# Reading the interface between a minibinder and a STAS/SEC14 protein

The target is a STAS/SEC14 domain-containing protein from Pseudomonadaceae: MLTHIPFGNSKVLGFRIEGKVSAEMLDEMLELIEAKLREHAKVRLYVEIPAFGGMAAEALYKDLKYGISHWNRFEREAVVTDQGWLEKLVGLADRLVPGVEARVFPAAEKDAARDWIQALE

The starting design is a 67-residue minibinder: GEEEEKEMERKIVILLLKIADIDTRKALRILRRGGDSAKDRKDVRDYLRAARFLTNAAKYIYKMILQ

Modelled complex:
């Protein structure tokens, strides 16, 4: 299930993801990202993952292909999860993708994540 | 075209395997230093689970290249 999370900062696009990430769900997310990119040179992503139900390999491929093809169109990404294995996955991926500041926050630090992703810097 | 798509698939497989390698090495580092706290055991399990996810995904995408 995909839920949009609104933010006051117009650069920020927020999602809450519960269960499995299908290729169709990812297509919906990418469509919203494309809409933001028509308004901004760079965007920020905020993603809450309270219960990860897996990800279709096709969806993962599309996500990575999009990220590689648009590496300079993202400036910050916040992932909120208590799943430590996702933290080990996302935290290391950040070291391999230049130009994007990515952070993983536990659910207890959700407010800090929302403050950070909205910061005007 | 089709050659550009296979190049992208190969790049992604390489990226997934690079991350899995780092996860595996971090798990090994904990085990080699004799780490066995509750946190250490959880971290080893988490690194291995992350590596498994990445290698399974890499295997699937690699099959796309072979088609």

The site is mostly helical. On one side, target L60, Y61, L64, K65 and I68 offer a largely nonpolar surface with a positive charge. On the other, target W85, L89, L92 and L96 form a hydrophobic patch beside K88. The binder lays two helices across these surfaces.

All structures and binding changes here are computed predictions, with no laboratory measurement behind them. Each mutant is made from the best design so far, called the working design, and is compared with it.

## Helix 2 and the target's polar groups

What does the binder mutation D46->M do to predicted binding?

Result: The mutant scores far below the working design and is dropped. Binder D46 rests against target G84, W85 and K88, whereas the methionine mutant cannot be placed reliably. A carboxylate plausibly suits the neighbourhood of K88 better than a long nonpolar chain.

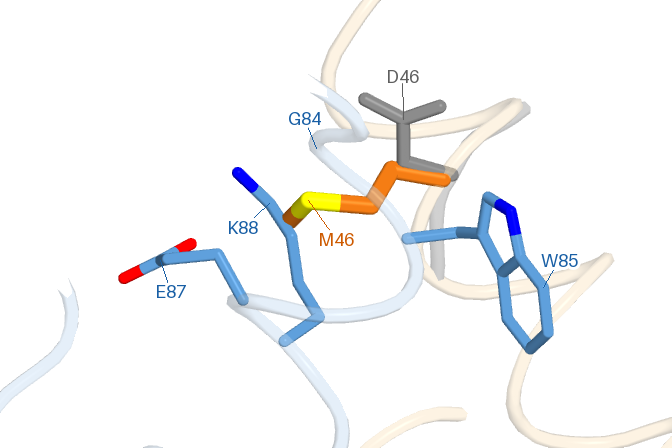
D46->M, overlaid on the earlier pose, with the old side chain gray, the new one orange, and target G84, W85, E87 and K88 blue. Each close-up shows one of several predicted models, with close polar atoms joined by dashes; the description keeps to bonds found in a majority of the models.

One turn earlier in the helix, how does K42->V fare?

Result: It ranks about level, so K42 stays. The lysine only grazes target G84, and valine finds no lasting partner, which suggests a peripheral position.

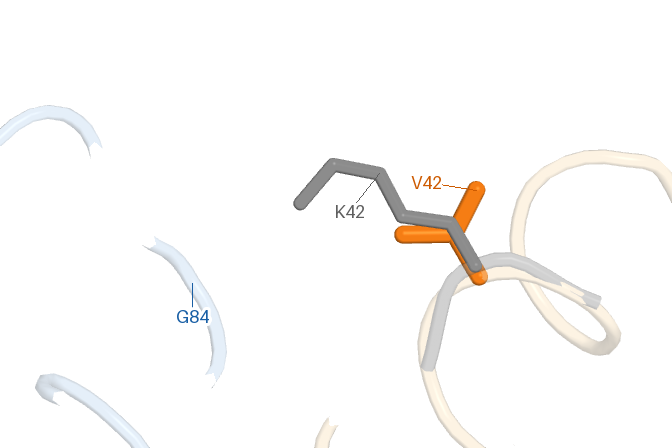
K42->V beside target G84.

What follows from A57->K, farther along binder helix 2?

Result: This mutant is a better predicted binder and becomes the working design. The alanine hardly reaches target L60. Lysine packs against both L60 and the target's own A57, and it hydrogen-bonds to the backbone of target M55. Binder L16 also gains contact with L60 as binder F53 loses it. Lysine seems to serve twice, its carbon chain covering nonpolar surface while its amine reaches a loop backbone.

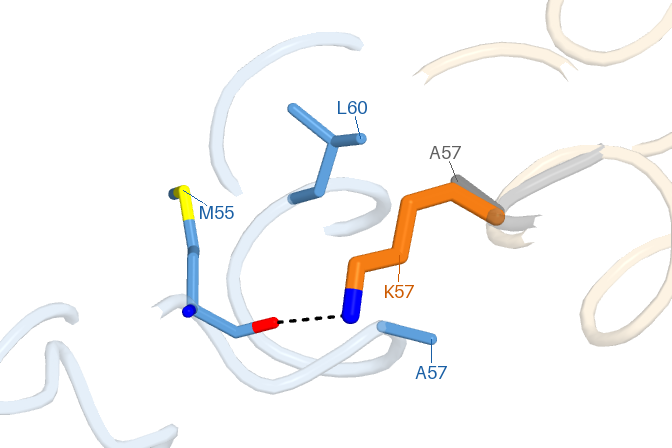
Binder A57->K with target M55, A57 and L60.

How does K57->S compare at the same position?

Result: Serine ranks worse, and K57 is retained. The bond to target M55 and the packing on target A57 disappear, leaving a faint touch on L60. Serine can donate a hydrogen bond too, but it apparently lacks the reach.

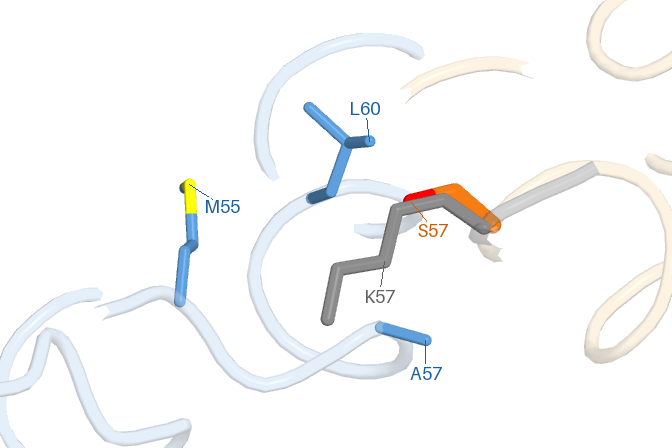
K57->S with target M55, A57 and L60.

## Helix 1 beside target Y61

Does I12->L, an exchange of isomers, alter the ranking?

Result: It is predicted to diminish binding greatly, so I12 remains. Isoleucine sits among target Y61, L64, K65 and I68, and leucine keeps all but K65. Binder E5 and M8 also stop packing against Y61. Moving the side chain's branch point may disturb how this stretch of helix seats.

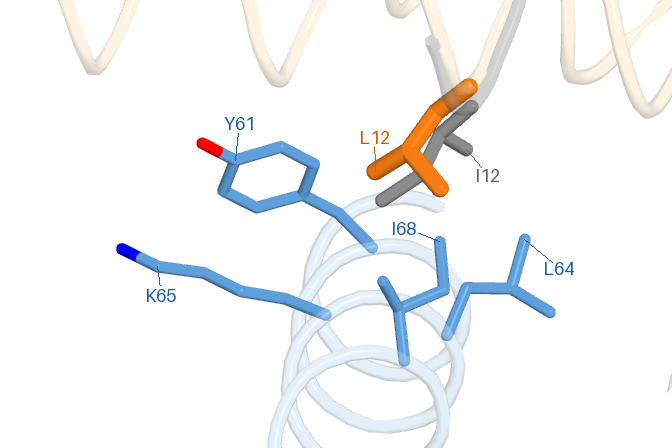
I12->L among target Y61, L64, K65 and I68.

What about an unbranched chain, I12->M?

Result: The mutant is a poorer predicted binder and is set aside. Methionine holds target Y61, L64 and K65 but loses I68. Binder E9 gains a hydrogen bond to Y61, yet E5 and M8 again lose their packing there. Both substitutions point toward a preference for isoleucine's beta-branched shape.

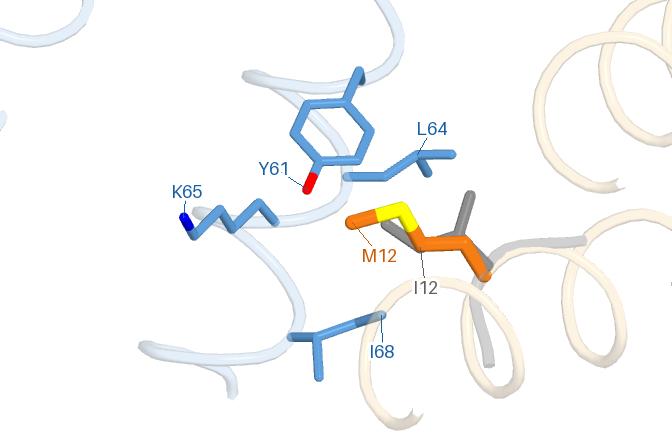
I12->M among target Y61, L64, K65 and I68.

## The patch from target W85 to L96

How does the binder respond to R49->N?

Result: It scores below the working design, which keeps R49. Both residues touch target W85, so the contacts alone do not explain the drop. Arginine's long chain and flat cationic group may cover an indole ring better than a short amide does.

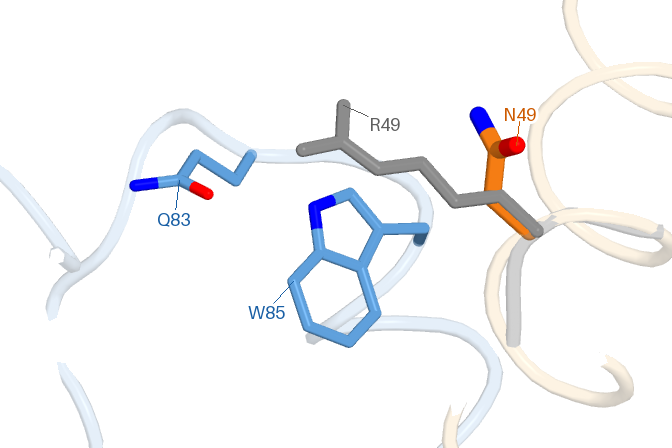
R49->N near target Q83 and W85.

What happens when I19->Y puts a ring on helix 1?

Result: Predicted binding is essentially unchanged, and I19 stays. Isoleucine contacts target L92, A93 and L96, while tyrosine keeps the two leucines. The position seems to tolerate extra bulk without profiting from it.

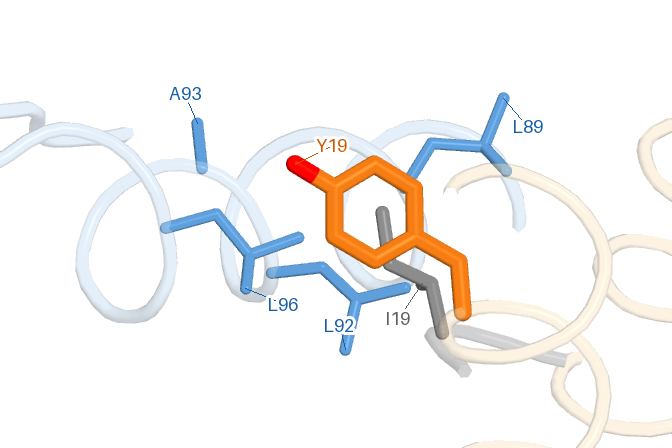
I19->Y with target L89, L92, A93 and L96.

What is the effect of removing a methyl group with A50->G?

Result: The mutant ranks far worse and is discarded. Binder A50 lies against target L89, and with glycine no dependable binding arrangement emerges. Glycine removes a nonpolar contact and tends to destabilize helices, and either effect could contribute.

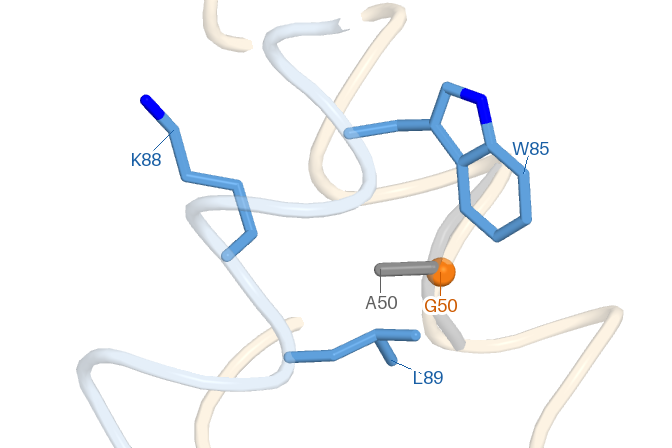
A50->G, overlaid on the earlier pose, with target W85, K88 and L89.

Where does I19->V rank?

Result: Valine scores above isoleucine and joins K57 in the working design. It keeps target L92, gives up A93 and L96, and picks up G91. A smaller side chain may let the helix settle closer to that glycine, although tyrosine's neutral outcome argues against a simple rule of size.

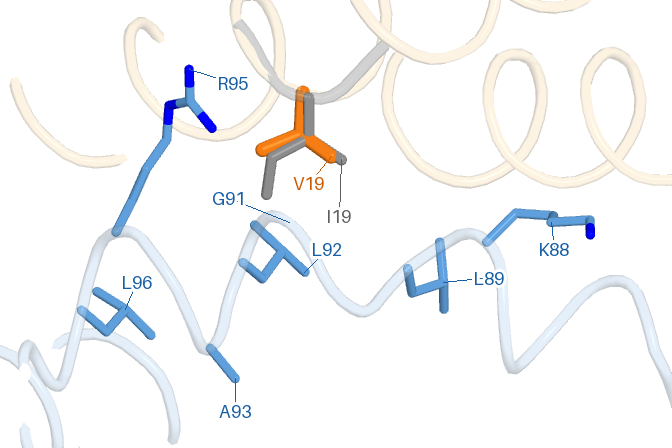
I19->V with target K88, L89, G91, L92, A93, R95 and L96.

## The nonpolar middle and its rim

Is predicted binding sensitive to L16->M?

Result: Yes, the mutant ranks worse, and L16 is kept. Leucine spans the two sides of the site, touching target L60, L64 and L92. Methionine retains L60 and L64 but misses L92, so the loss of that bridge is a likely cause.

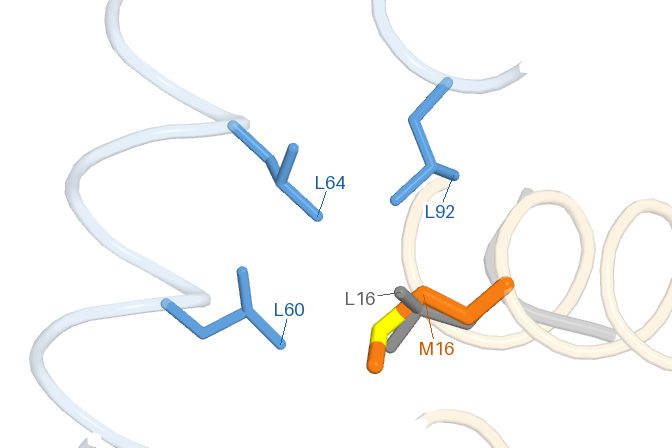
L16->M with target L60, L64 and L92.

What comes of K11->R, which conserves the charge?

Result: The two score about alike, so K11 stays. Lysine leans on target I68, whereas arginine only brushes it. This edge contact appears to count for little.

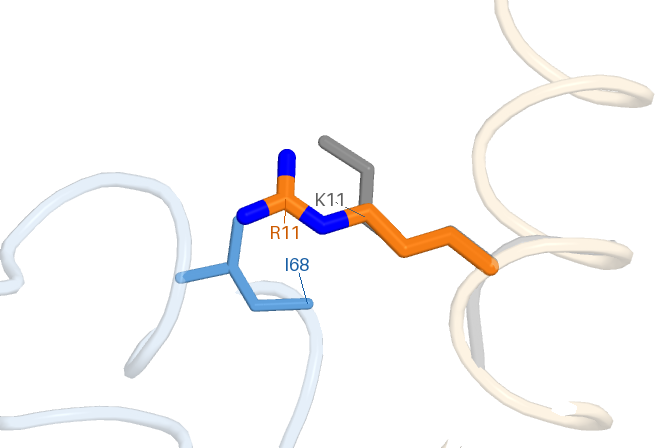
K11->R beside target I68.

On helix 2, how does L54->A fare?

Result: It is a far poorer predicted binder and is not carried forward. Leucine packs against target L89 and L92, while alanine scarcely reaches L89. On helix 1, E5 and M8 lose their packing on target Y61, and K11 leaves target I68. Removing this nonpolar bulk probably leaves a gap and shifts the binder more widely.

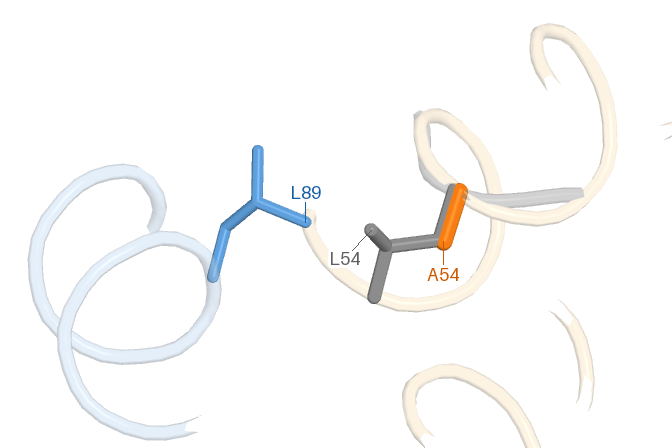
L54->A near target L89, with the old binder overlaid on the new pose.

## Around the target's Y61 and W85 rings

With V19 now in the binder, what does I12->M do?

Result: It scores far below the working design, so I12 stays. Here both side chains contact target Y61, L64 and K65, and the differences lie elsewhere. Binder E5 and M8 once more lose their packing on Y61, and binder L16 loses target L60. New Y61 contacts from binder E9 and M64 evidently do not compensate. The shape of residue 12 seems to govern how its neighbours fit.

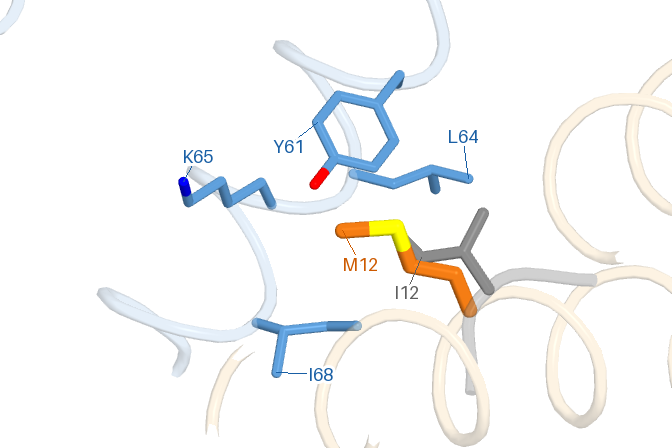
I12->M in the V19 design, with target Y61, L64, K65 and I68.

What happens when A50->I enlarges the side chain?

Result: The mutation is predicted to diminish binding sharply and is rejected. In the working design A50 nestles against target K88, but the isoleucine mutant has no trustworthy placement. Crowding is a reasonable inference. Taken with glycine, this suggests a spot suited to a small, helix-favoring residue.

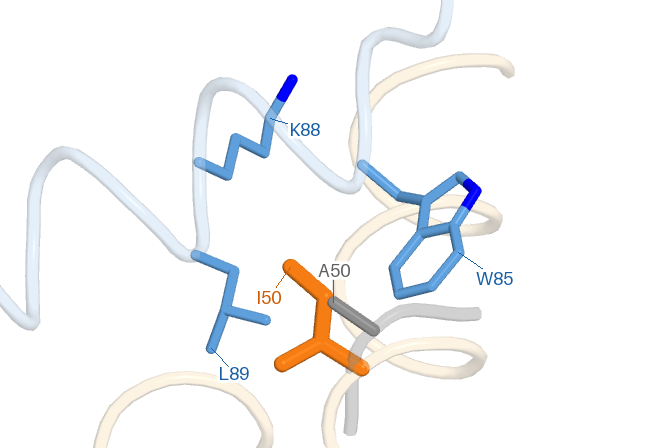
A50->I with target W85, K88 and L89.

How does R49->N compare in the V19 background?

Result: It ranks far worse, and R49 remains. Asparagine still meets target W85, as arginine does, so the contacts again leave the drop unexplained. The repeated loss is consistent with arginine making a cation–π interaction that asparagine cannot supply.

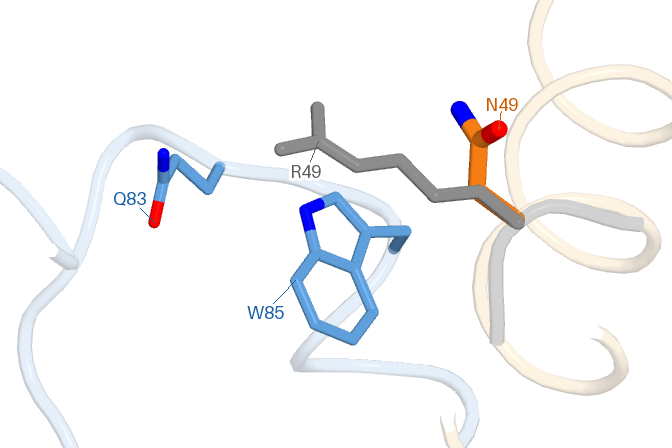
R49->N in the V19 design, near target Q83 and W85.

## The whole interface

The best design carries A57->K + I19->V. It ranks far better than the start, and its interface is predicted with confidence.

Its sequence is: GEEEEKEMERKIVILLLKVADIDTRKALRILRRGGDSAKDRKDVRDYLRAARFLTNKAKYIYKMILQ

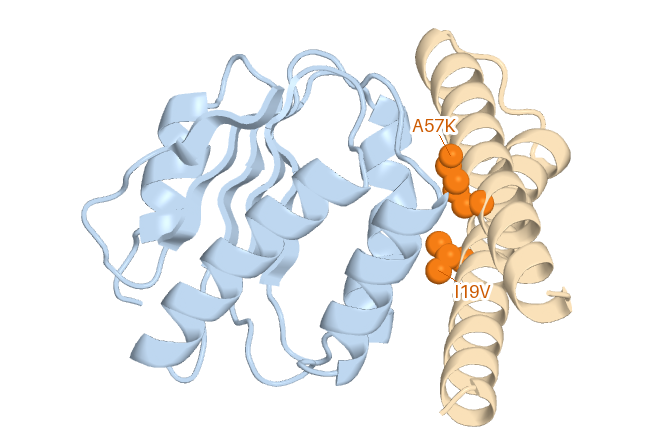
The final complex, with the target pale blue, the binder pale orange, and the side chains that differ from the start as orange spheres.

The predictions favor a closely fitted nonpolar core. Binder I12 sits against target Y61, L64 and K65, binder L16 links target L60 and L64 to L92, and binder L54 covers target L89 and L92. Small residues suit two nearby spots, with alanine preferred at 50 and valine at 19.

Around that core, the predictions favor charged side chains with the reach to meet their partners: binder D46 beside target K88, R49 on target W85, and K57 extending to the backbone of target M55. Binder positions 11 and 42 tolerate the substitutions tried.

The changes to avoid are leucine or methionine at 12, methionine at 16 or 46, glycine or isoleucine at 50, and short side chains at 49, 54 or 57. In these models, keeping a core residue hydrophobic is not enough, because its shape must also match the target.